# Nanobody substitutions against a gamma-glutamylcyclotransferase-like protein

The target is a gamma-glutamylcyclotransferase-like protein from Enteropneusta.

Target sequence: MAESFLYFGFASNLLKERIGVRCPEAKFRTIATLKDYKVVFRNPSTPNHEGIWHGATATIVPSTGGIVWGAVWEIGNEYLDALNREDFVDKGVFRNFEVTVMTPDNKPLKCCCFQMCDPLPEPGFPSPHYLSVIVDGAIQRGLPEDYIAALKATPDNGYQGKVNVMDDIVKNKTK

Starting nanobody, numbered sequentially along the chain: QVQLQESGGGLVQAGGSLRLSCAASGNFPINFFTGWYRQAPGKEREFVAAIFYFGILYYADSVKGRFTISRDNAKNTVYLQMNSLKPEDTAVYYCASLSLDYWGQGTQVTVSS

Backbone model:
């Protein structure tokens, strides 16, 4: 039996310090693209408080001609439940599905990926905290400069309060 | 390659103040995440303060109200103003970026009682 799986992260899990909170032994393999999709931001589906990021979070939707850049991580099977809980798969918020992504040297990889369930929540804006983690992750992974520029141009919701996830991320930098 | 250089450490009496600087060299603008961390002898490195790309500020509970982080984009430098210093603040202070995977040499801060 395989003891690990490949995971395609395109949002906050681009950042080593973020994915490492749940999956401490995640191994970065490569950057890759998912064709005919785009990233959109949607409000949390069941929030009193706008979710753990205090703003909309990323999902992918079909988009002919679109390209999503992301990171491929190798993750031990023991961490699959932690990833599912992060995206509330057992509550029907996100679904786990298989995608085929392409490496820069044109090799296909089959990866686990998460997508919000239909019907999608209303469009919304990410918090500056969430967007910062995505941008820093994209830089850390070495995604193309024009893709990073587009991420930076994403409007945010101006929330300036506490986001508890950020405490975990800054602490994980020391490890 | 980009380097982050810490400076401004030294010896100071309890209750005193110091200002640390973190200057970026190379082609890396310091307007991305920049954080201060510290390590006292025999202890693990711990988070102190950070400024994120969009200007959001974070502080460890132990330094809130006493330390202030700021950024000068024109000088490509991040500052940590440390006021009301206590002997417990004695440590080597490091600046770091989430965009880069390394630690510098740090700058020593010693607070005498």
């Amino acid at each position: 039996m395989a003891e690990s799986f490949l995971y395609f992260g395109f949002a906050s899990n681009l950042l080593k310090e973020r994915i490492g909170v749940r999956c401490p032994e995640a191994k970065f393999r490569t950057i890759a693209t998912l064709k005919d999709y785009k990233v959109v931001f949607r409000n949390p589906s069941t929030p009193n408080h706008e979710g753990i990021w205090h703003g909309a979070t990323a999902t992918i939707v079909p988009s002919t001609g679109g390209i999503v850049w992301g990171a491929v991580w190798e993750i031990g099977n023991e961490y699959l439940d932690a990833l599912n809980r992060e995206d509330f798969v057992d509550k029907g918020v996100f679904r786990n599905f298989e995608v085929t992504v392409m490496t820069p040297d044109n090799k296909p990889l089959k990866c686990c990926c998460f997508q919000m369930c239909d019907p999608l929540p209303e469009p919304g804006f990410p918090s500056p905290h969430y967007l910062s983690v995505i941008v820093d992750g994209a830089i850390q992974r070495g995604l193309p400069e024009d893709y990073i520029a587009a991420l930076k141009a994403t409007p945010d919701n101006g929330y300036q309060g506490k986001v508890n996830v950020m405490d975990d991320i800054v602490k994980n930098k020391t490890k | 390659q980009v380097q982050l250089q810490e400076s401004g450490g030294g010896l100071v009496q309890a209750g005193g103040s110091l200002r640390l600087s973190c200057a970026a060299s190379g082609n890396f603008p310091i307007n991305f995440f920049t954080g201060w961390y510290r390590q006292a002898p025999g202890k693990e490195r711990e988070f102190v303060a950070a400024i994120f790309y969009f200007g959001i500020l974070y502080y460890a509970d132990s330094v809130k109200g006493r330390f202030t982080i700021s950024r000068d984009n024109a000088k490509n430098t991040v500052y940590l103003q440390m006021n009301s210093l206590k002997p417990e603040d004695t440590a080597v202070y490091y600046c770091a970026s989430l965009s880069l995977d390394y630690w510098g040499q740090g700058t020593q801060v010693t607070v005498s009682s």

All structures and binding outcomes here are computed by a prediction model, and none is measured experimentally.

## The CDR loops along the target's helices

The first variant combines F52->Y in CDR2 with S99->Y in CDR3. Binder F52 packs on target S132 and M166, while S99 hydrogen-bonds to target D136 and rests against I139. The pair is predicted to diminish binding sharply, leaving no reliable pose. Crowding by the larger side chain at 99 is plausible, but neither substitution is isolated.

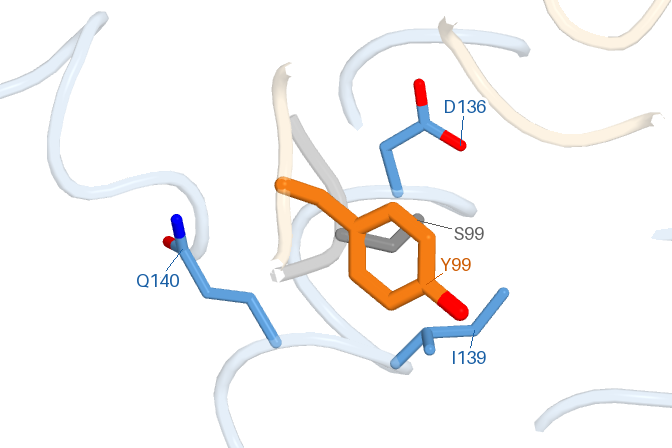
S99->Y beside target D136, I139 and Q140, with the old side chain gray, the new one orange and target residues blue. These views use one predicted model apiece and draw its polar contacts as dashes; a bond that most other predictions lack is treated as absent in the text.

F52->G alone removes the ring lying against target S132 and M166. Predicted affinity rises, and this variant becomes the reference. Glycine only grazes S132, but binder F33 now reaches M166 and makes a backbone hydrogen bond to target D136. Binder Y58 trades its bond to the target's V163 backbone for one to H129. The gain may come from these neighbors resettling.

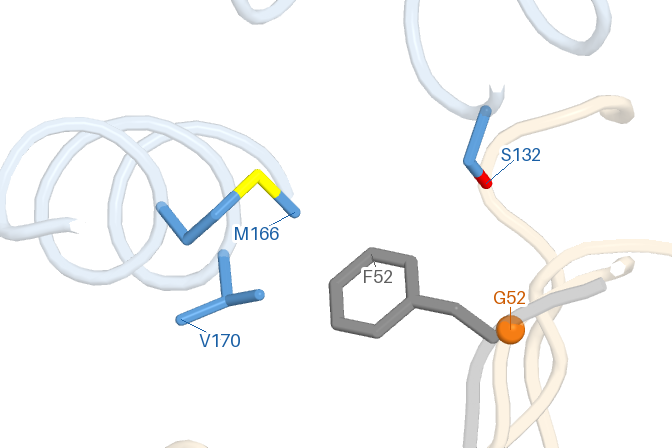
F52->G with target S132, M166 and V170.

F32->D replaces a CDR1 ring touching target I139, and Y58->L replaces a CDR2 ring that contacts target M166 and bonds to H129. The variant comes out behind in the prediction. Aspartate barely reaches I139, and leucine keeps M166 but loses H129. Either loss could account for the decline.

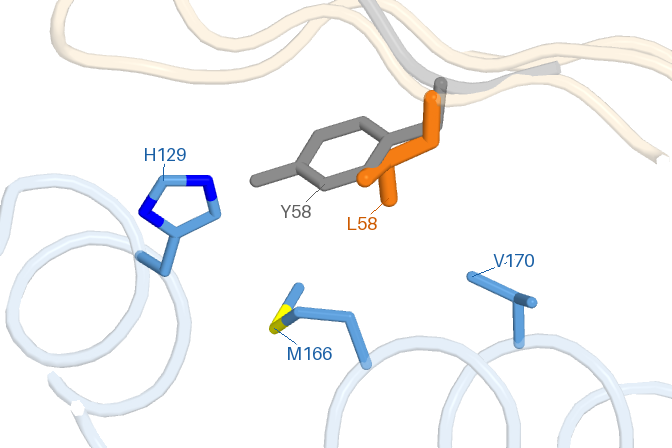
Y58->L with target H129, M166 and V170.

I56->V shortens a side chain on target P128, H129 and Q160, while S99->A removes the hydroxyl from a residue bonded to target D136. Together they are predicted to boost binding, and both enter the reference. Valine retains P128 and H129. Alanine packs on D136 and I139 and bonds to D136 through its backbone, while binder F32 and F54 gain target V135. A closer fit against this helix is a likely explanation.

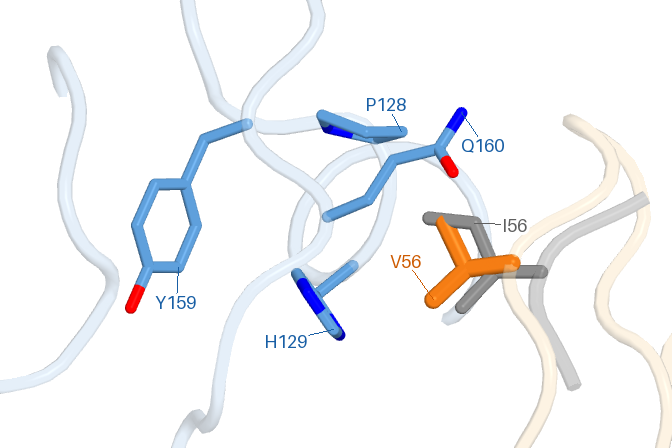
I56->V with target P128, H129, Y159 and Q160.

## CDR1 and its partners

F32->M and F33->R change adjacent rings. Binder F32 touches target V135, I139 and K152, and F33 packs on target M166 and V170, with its backbone bonded to D136. The calculation strongly disfavors the pair and finds no dependable pose. Arginine's charge probably suits the nonpolar M166 and V170 poorly, though methionine may contribute.

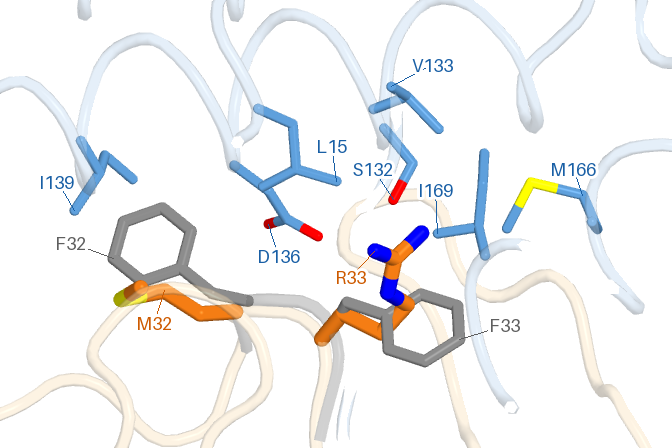
F32->M and F33->R near target D136, I139, M166 and I169.

F33->R returns with Y58->T, replacing the rings on target M166 and V170 and on H129 and M166, respectively. Predicted affinity falls steeply. The nanobody adopts a different pose, where arginine forms a salt bridge with target D136 but sits near the like charge of K152, and threonine merely brushes I139. The salt bridge apparently cannot replace the aromatic packing.

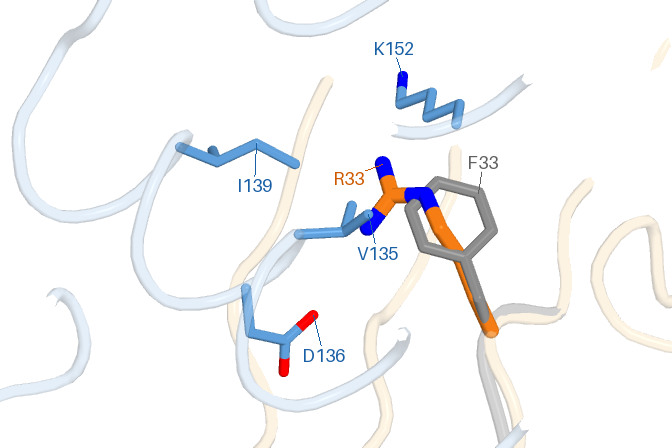
F33->R near target V135, D136, I139 and K152, with the reference laid onto the variant's pose.

F32->R alters the ring on target V135, I139 and K152, and Y102->E alters a CDR3 residue that skims target K173. This combination is predicted to be highly deleterious. Arginine keeps only I139, glutamate finds no steady partner, and binder A99 loses its hold on D136 and I139. A positive charge near target K152 may be unsettling this region.

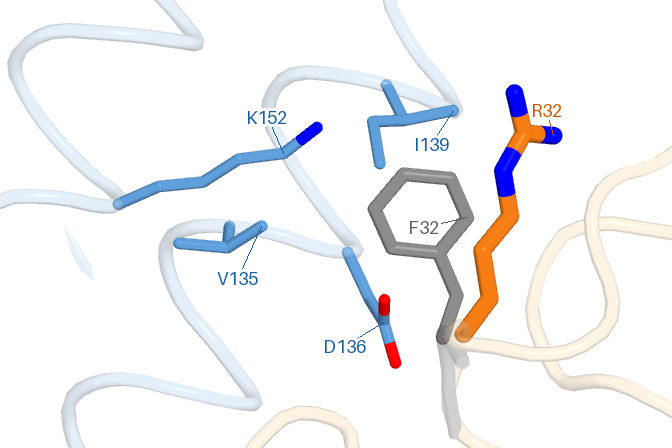
F32->R with target V135, D136, I139 and K152.

## CDR2 and CDR3 across the interface

V56->R changes the contact with target P128 and H129. It comes with L98->D, at a leucine nestled among target L15, E17, D136 and K173 whose backbone bonds to Q140. The variant finishes far behind in the prediction, without a credible pose. Aspartate would likely be repelled by E17 and D136, although arginine could also be responsible.

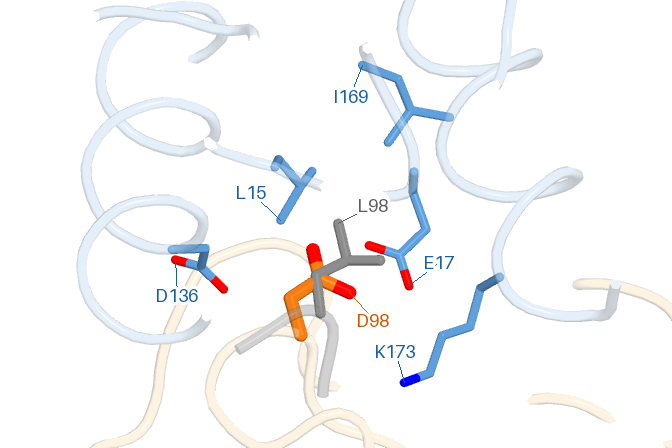
L98->D near target L15, E17, D136 and K173, with the variant laid onto the reference pose.

Y58->D removes the ring on target H129 and M166, and S97->G changes a residue whose backbone bonds to target K173. The calculation disfavors the pair. The pose shifts, with aspartate touching target I139 and forming a salt bridge with K152, while glycine makes no lasting contact. This suggests that Y58 helps hold the original orientation.

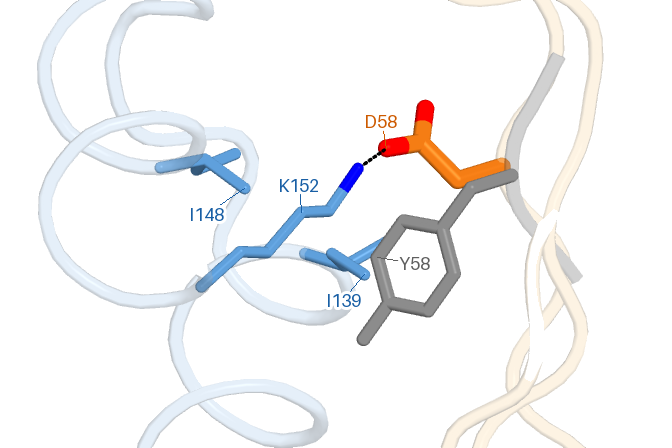
Y58->D near target I139, I148 and K152, with the reference laid onto the variant's pose.

G52->P stiffens a position just touching target S132, and D101->F replaces a salt bridge to target K16. Predicted affinity drops substantially. Proline still grazes S132 and phenylalanine packs on K16 and Q140, but binder F54 loses target V135 and V56 loses P128. Proline may distort CDR2, and phenylalanine offers K16 no hydrogen-bond partner.

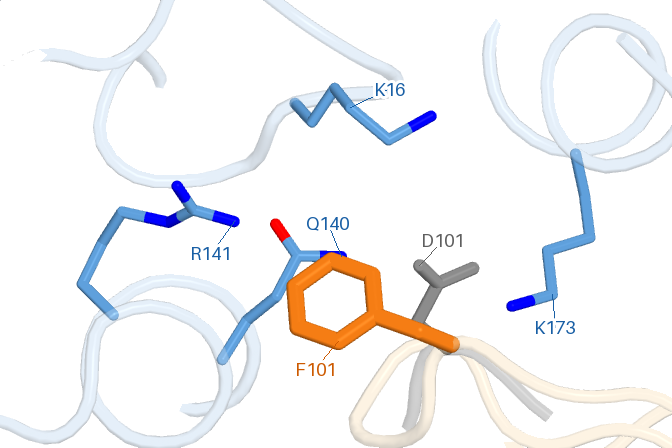
D101->F with target K16, Q140, R141 and K173.

Y53->L changes a residue that packs on target K152 and bonds to S132 through its backbone. A99->R enlarges the alanine against target D136 and I139. The two are predicted to diminish binding greatly. Leucine touches V135 instead, and arginine keeps I139 but loses D136 despite their opposite charges. As with tyrosine, position 99 may lack room.

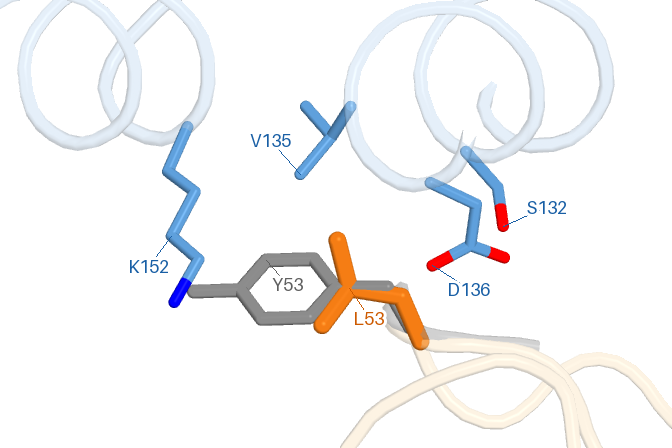
Y53->L with target S132, V135, D136 and K152.

D101->N neutralizes the salt-bridge partner of target K16, and Y102->L replaces the ring skimming target K173. This variant comes out ahead in the prediction and becomes the reference. Asparagine hydrogen-bonds to K16, and leucine remains peripheral. Binder S97 and L100 lose their backbone bonds to K173, so the contacts do not readily explain the gain. Relief of the repulsion from target E17 seen in the starting design is one possibility.

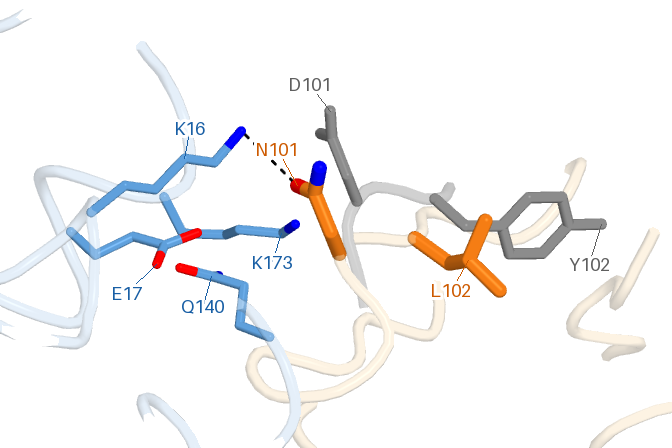
D101->N and Y102->L with target K16, E17, Q140 and K173.

## The surface around target M166 and K173

F33->D puts an acid where the ring meets target M166 and V170, and S97->R lengthens a residue now barely reaching target K173. The pair is strongly disfavored by the calculation, and no trustworthy pose emerges. Lost packing is a likely cause, perhaps compounded by like charges near target D136 and K173.

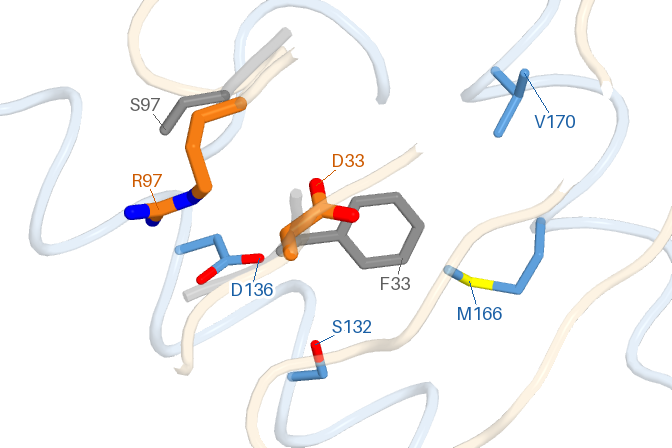
F33->D and S97->R near target S132, D136, M166 and V170.

Y58->V replaces the tyrosine on target H129 and M166, while L102->Q changes the light contact with target K173. Predicted affinity falls markedly. Valine retains only M166, and glutamine stays marginal. The backbone bonds to K173 return, but binder A99 and N101 lose their bonds to target D136 and K16. Valine seems too short to bridge H129 and M166.

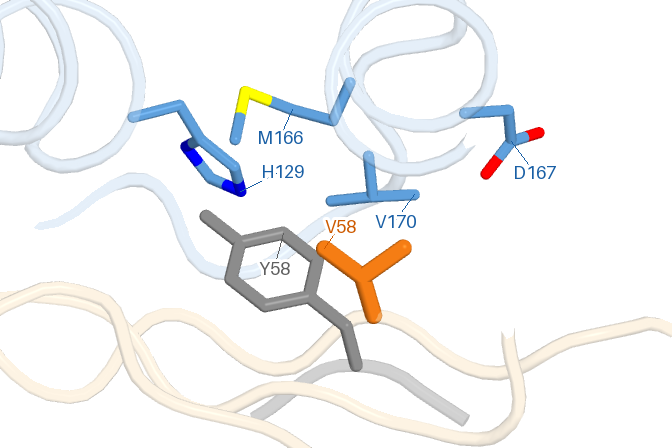
Y58->V with target H129, M166, D167 and V170.

F33->G strips away the ring on target M166 and V170, and S97->A trims the serine near target K173. The result is predicted to be severely deleterious, with no convincing pose. Since no charge is added, losing the ring may be enough, though alanine is not tested alone.

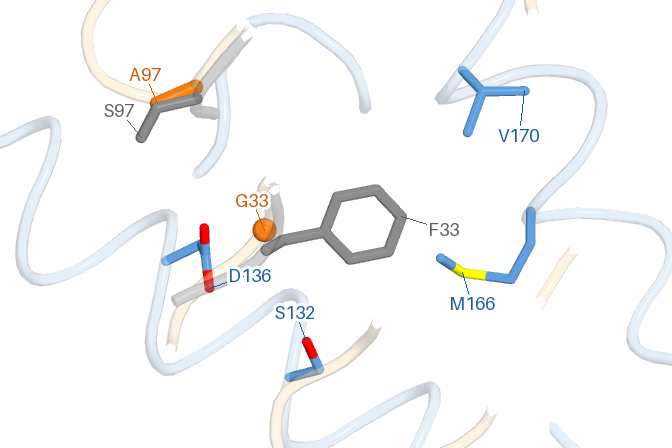
F33->G and S97->A near target S132, D136, M166 and V170, with the variant laid onto the reference pose.

F32->Y adds a hydroxyl to the ring on target I139, and G52->W puts a large ring where glycine grazes target S132. The pair is predicted to be neutral, so the reference stands. Tyrosine packs on V135, I139 and K152 and bonds to K152, while tryptophan contacts S132, V133, M166 and I169. Binder F33 loses M166 and F54 loses V135, possibly offsetting these gains. Position 52 can evidently accommodate bulk in this setting.

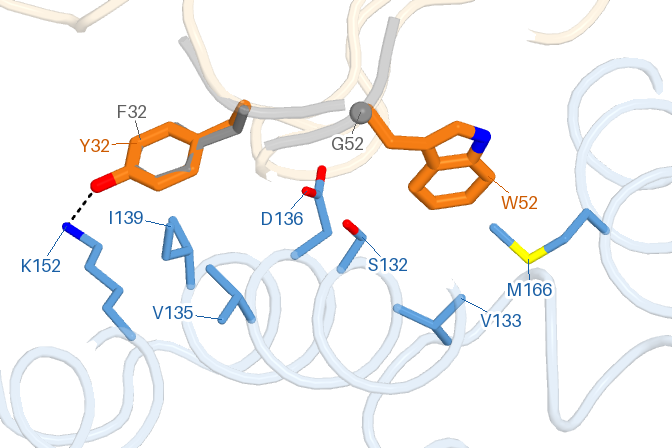
F32->Y and G52->W with target S132, V133, V135, I139, K152 and M166.

## What the target wants from a binder

The best design carries F52->G, I56->V, S99->A, D101->N and Y102->L. It is predicted to bind far better than the starting nanobody, with a confidently modelled interface.

Final sequence: QVQLQESGGGLVQAGGSLRLSCAASGNFPINFFTGWYRQAPGKEREFVAAIGYFGVLYYADSVKGRFTISRDNAKNTVYLQMNSLKPEDTAVYYCASLALNLWGQGTQVTVSS

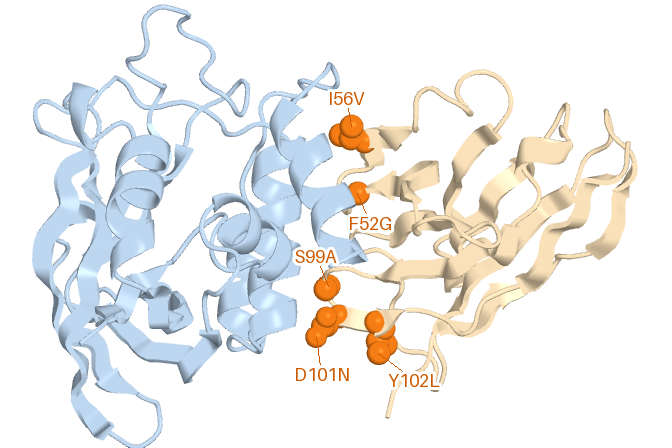
The final complex, with the target pale blue, the binder pale orange and side chains that differ from the start as orange spheres.

The predictions favor aromatic binder residues along the target's helices: F33 on M166 and V170, Y58 on H129 and M166, and phenylalanine or tyrosine at 32 on I139. Every variant replacing F33 or Y58 falls behind, although each carries a second substitution. Binder Y53 and F54 cover the stretch from target P128 to V135, along with K152, and V56 suffices at P128 and H129. Framework Y37, R45, F47 and W103, never varied, hold the target's V170, K173 and T174.

In CDR3, the calculation favors nonpolar L98 beside target L15, a small residue at 99 against D136 and I139, and a neutral hydrogen-bond partner at 101 for K16, adopted together with L102. Glycine at 52 is the only gain isolated to one substitution, though tryptophan is tolerated there alongside Y32.

The predictions argue against bulk at 99, proline at 52 paired with phenylalanine at 101, and charges in place of the interface's nonpolar or aromatic side chains, even where a new salt bridge can form.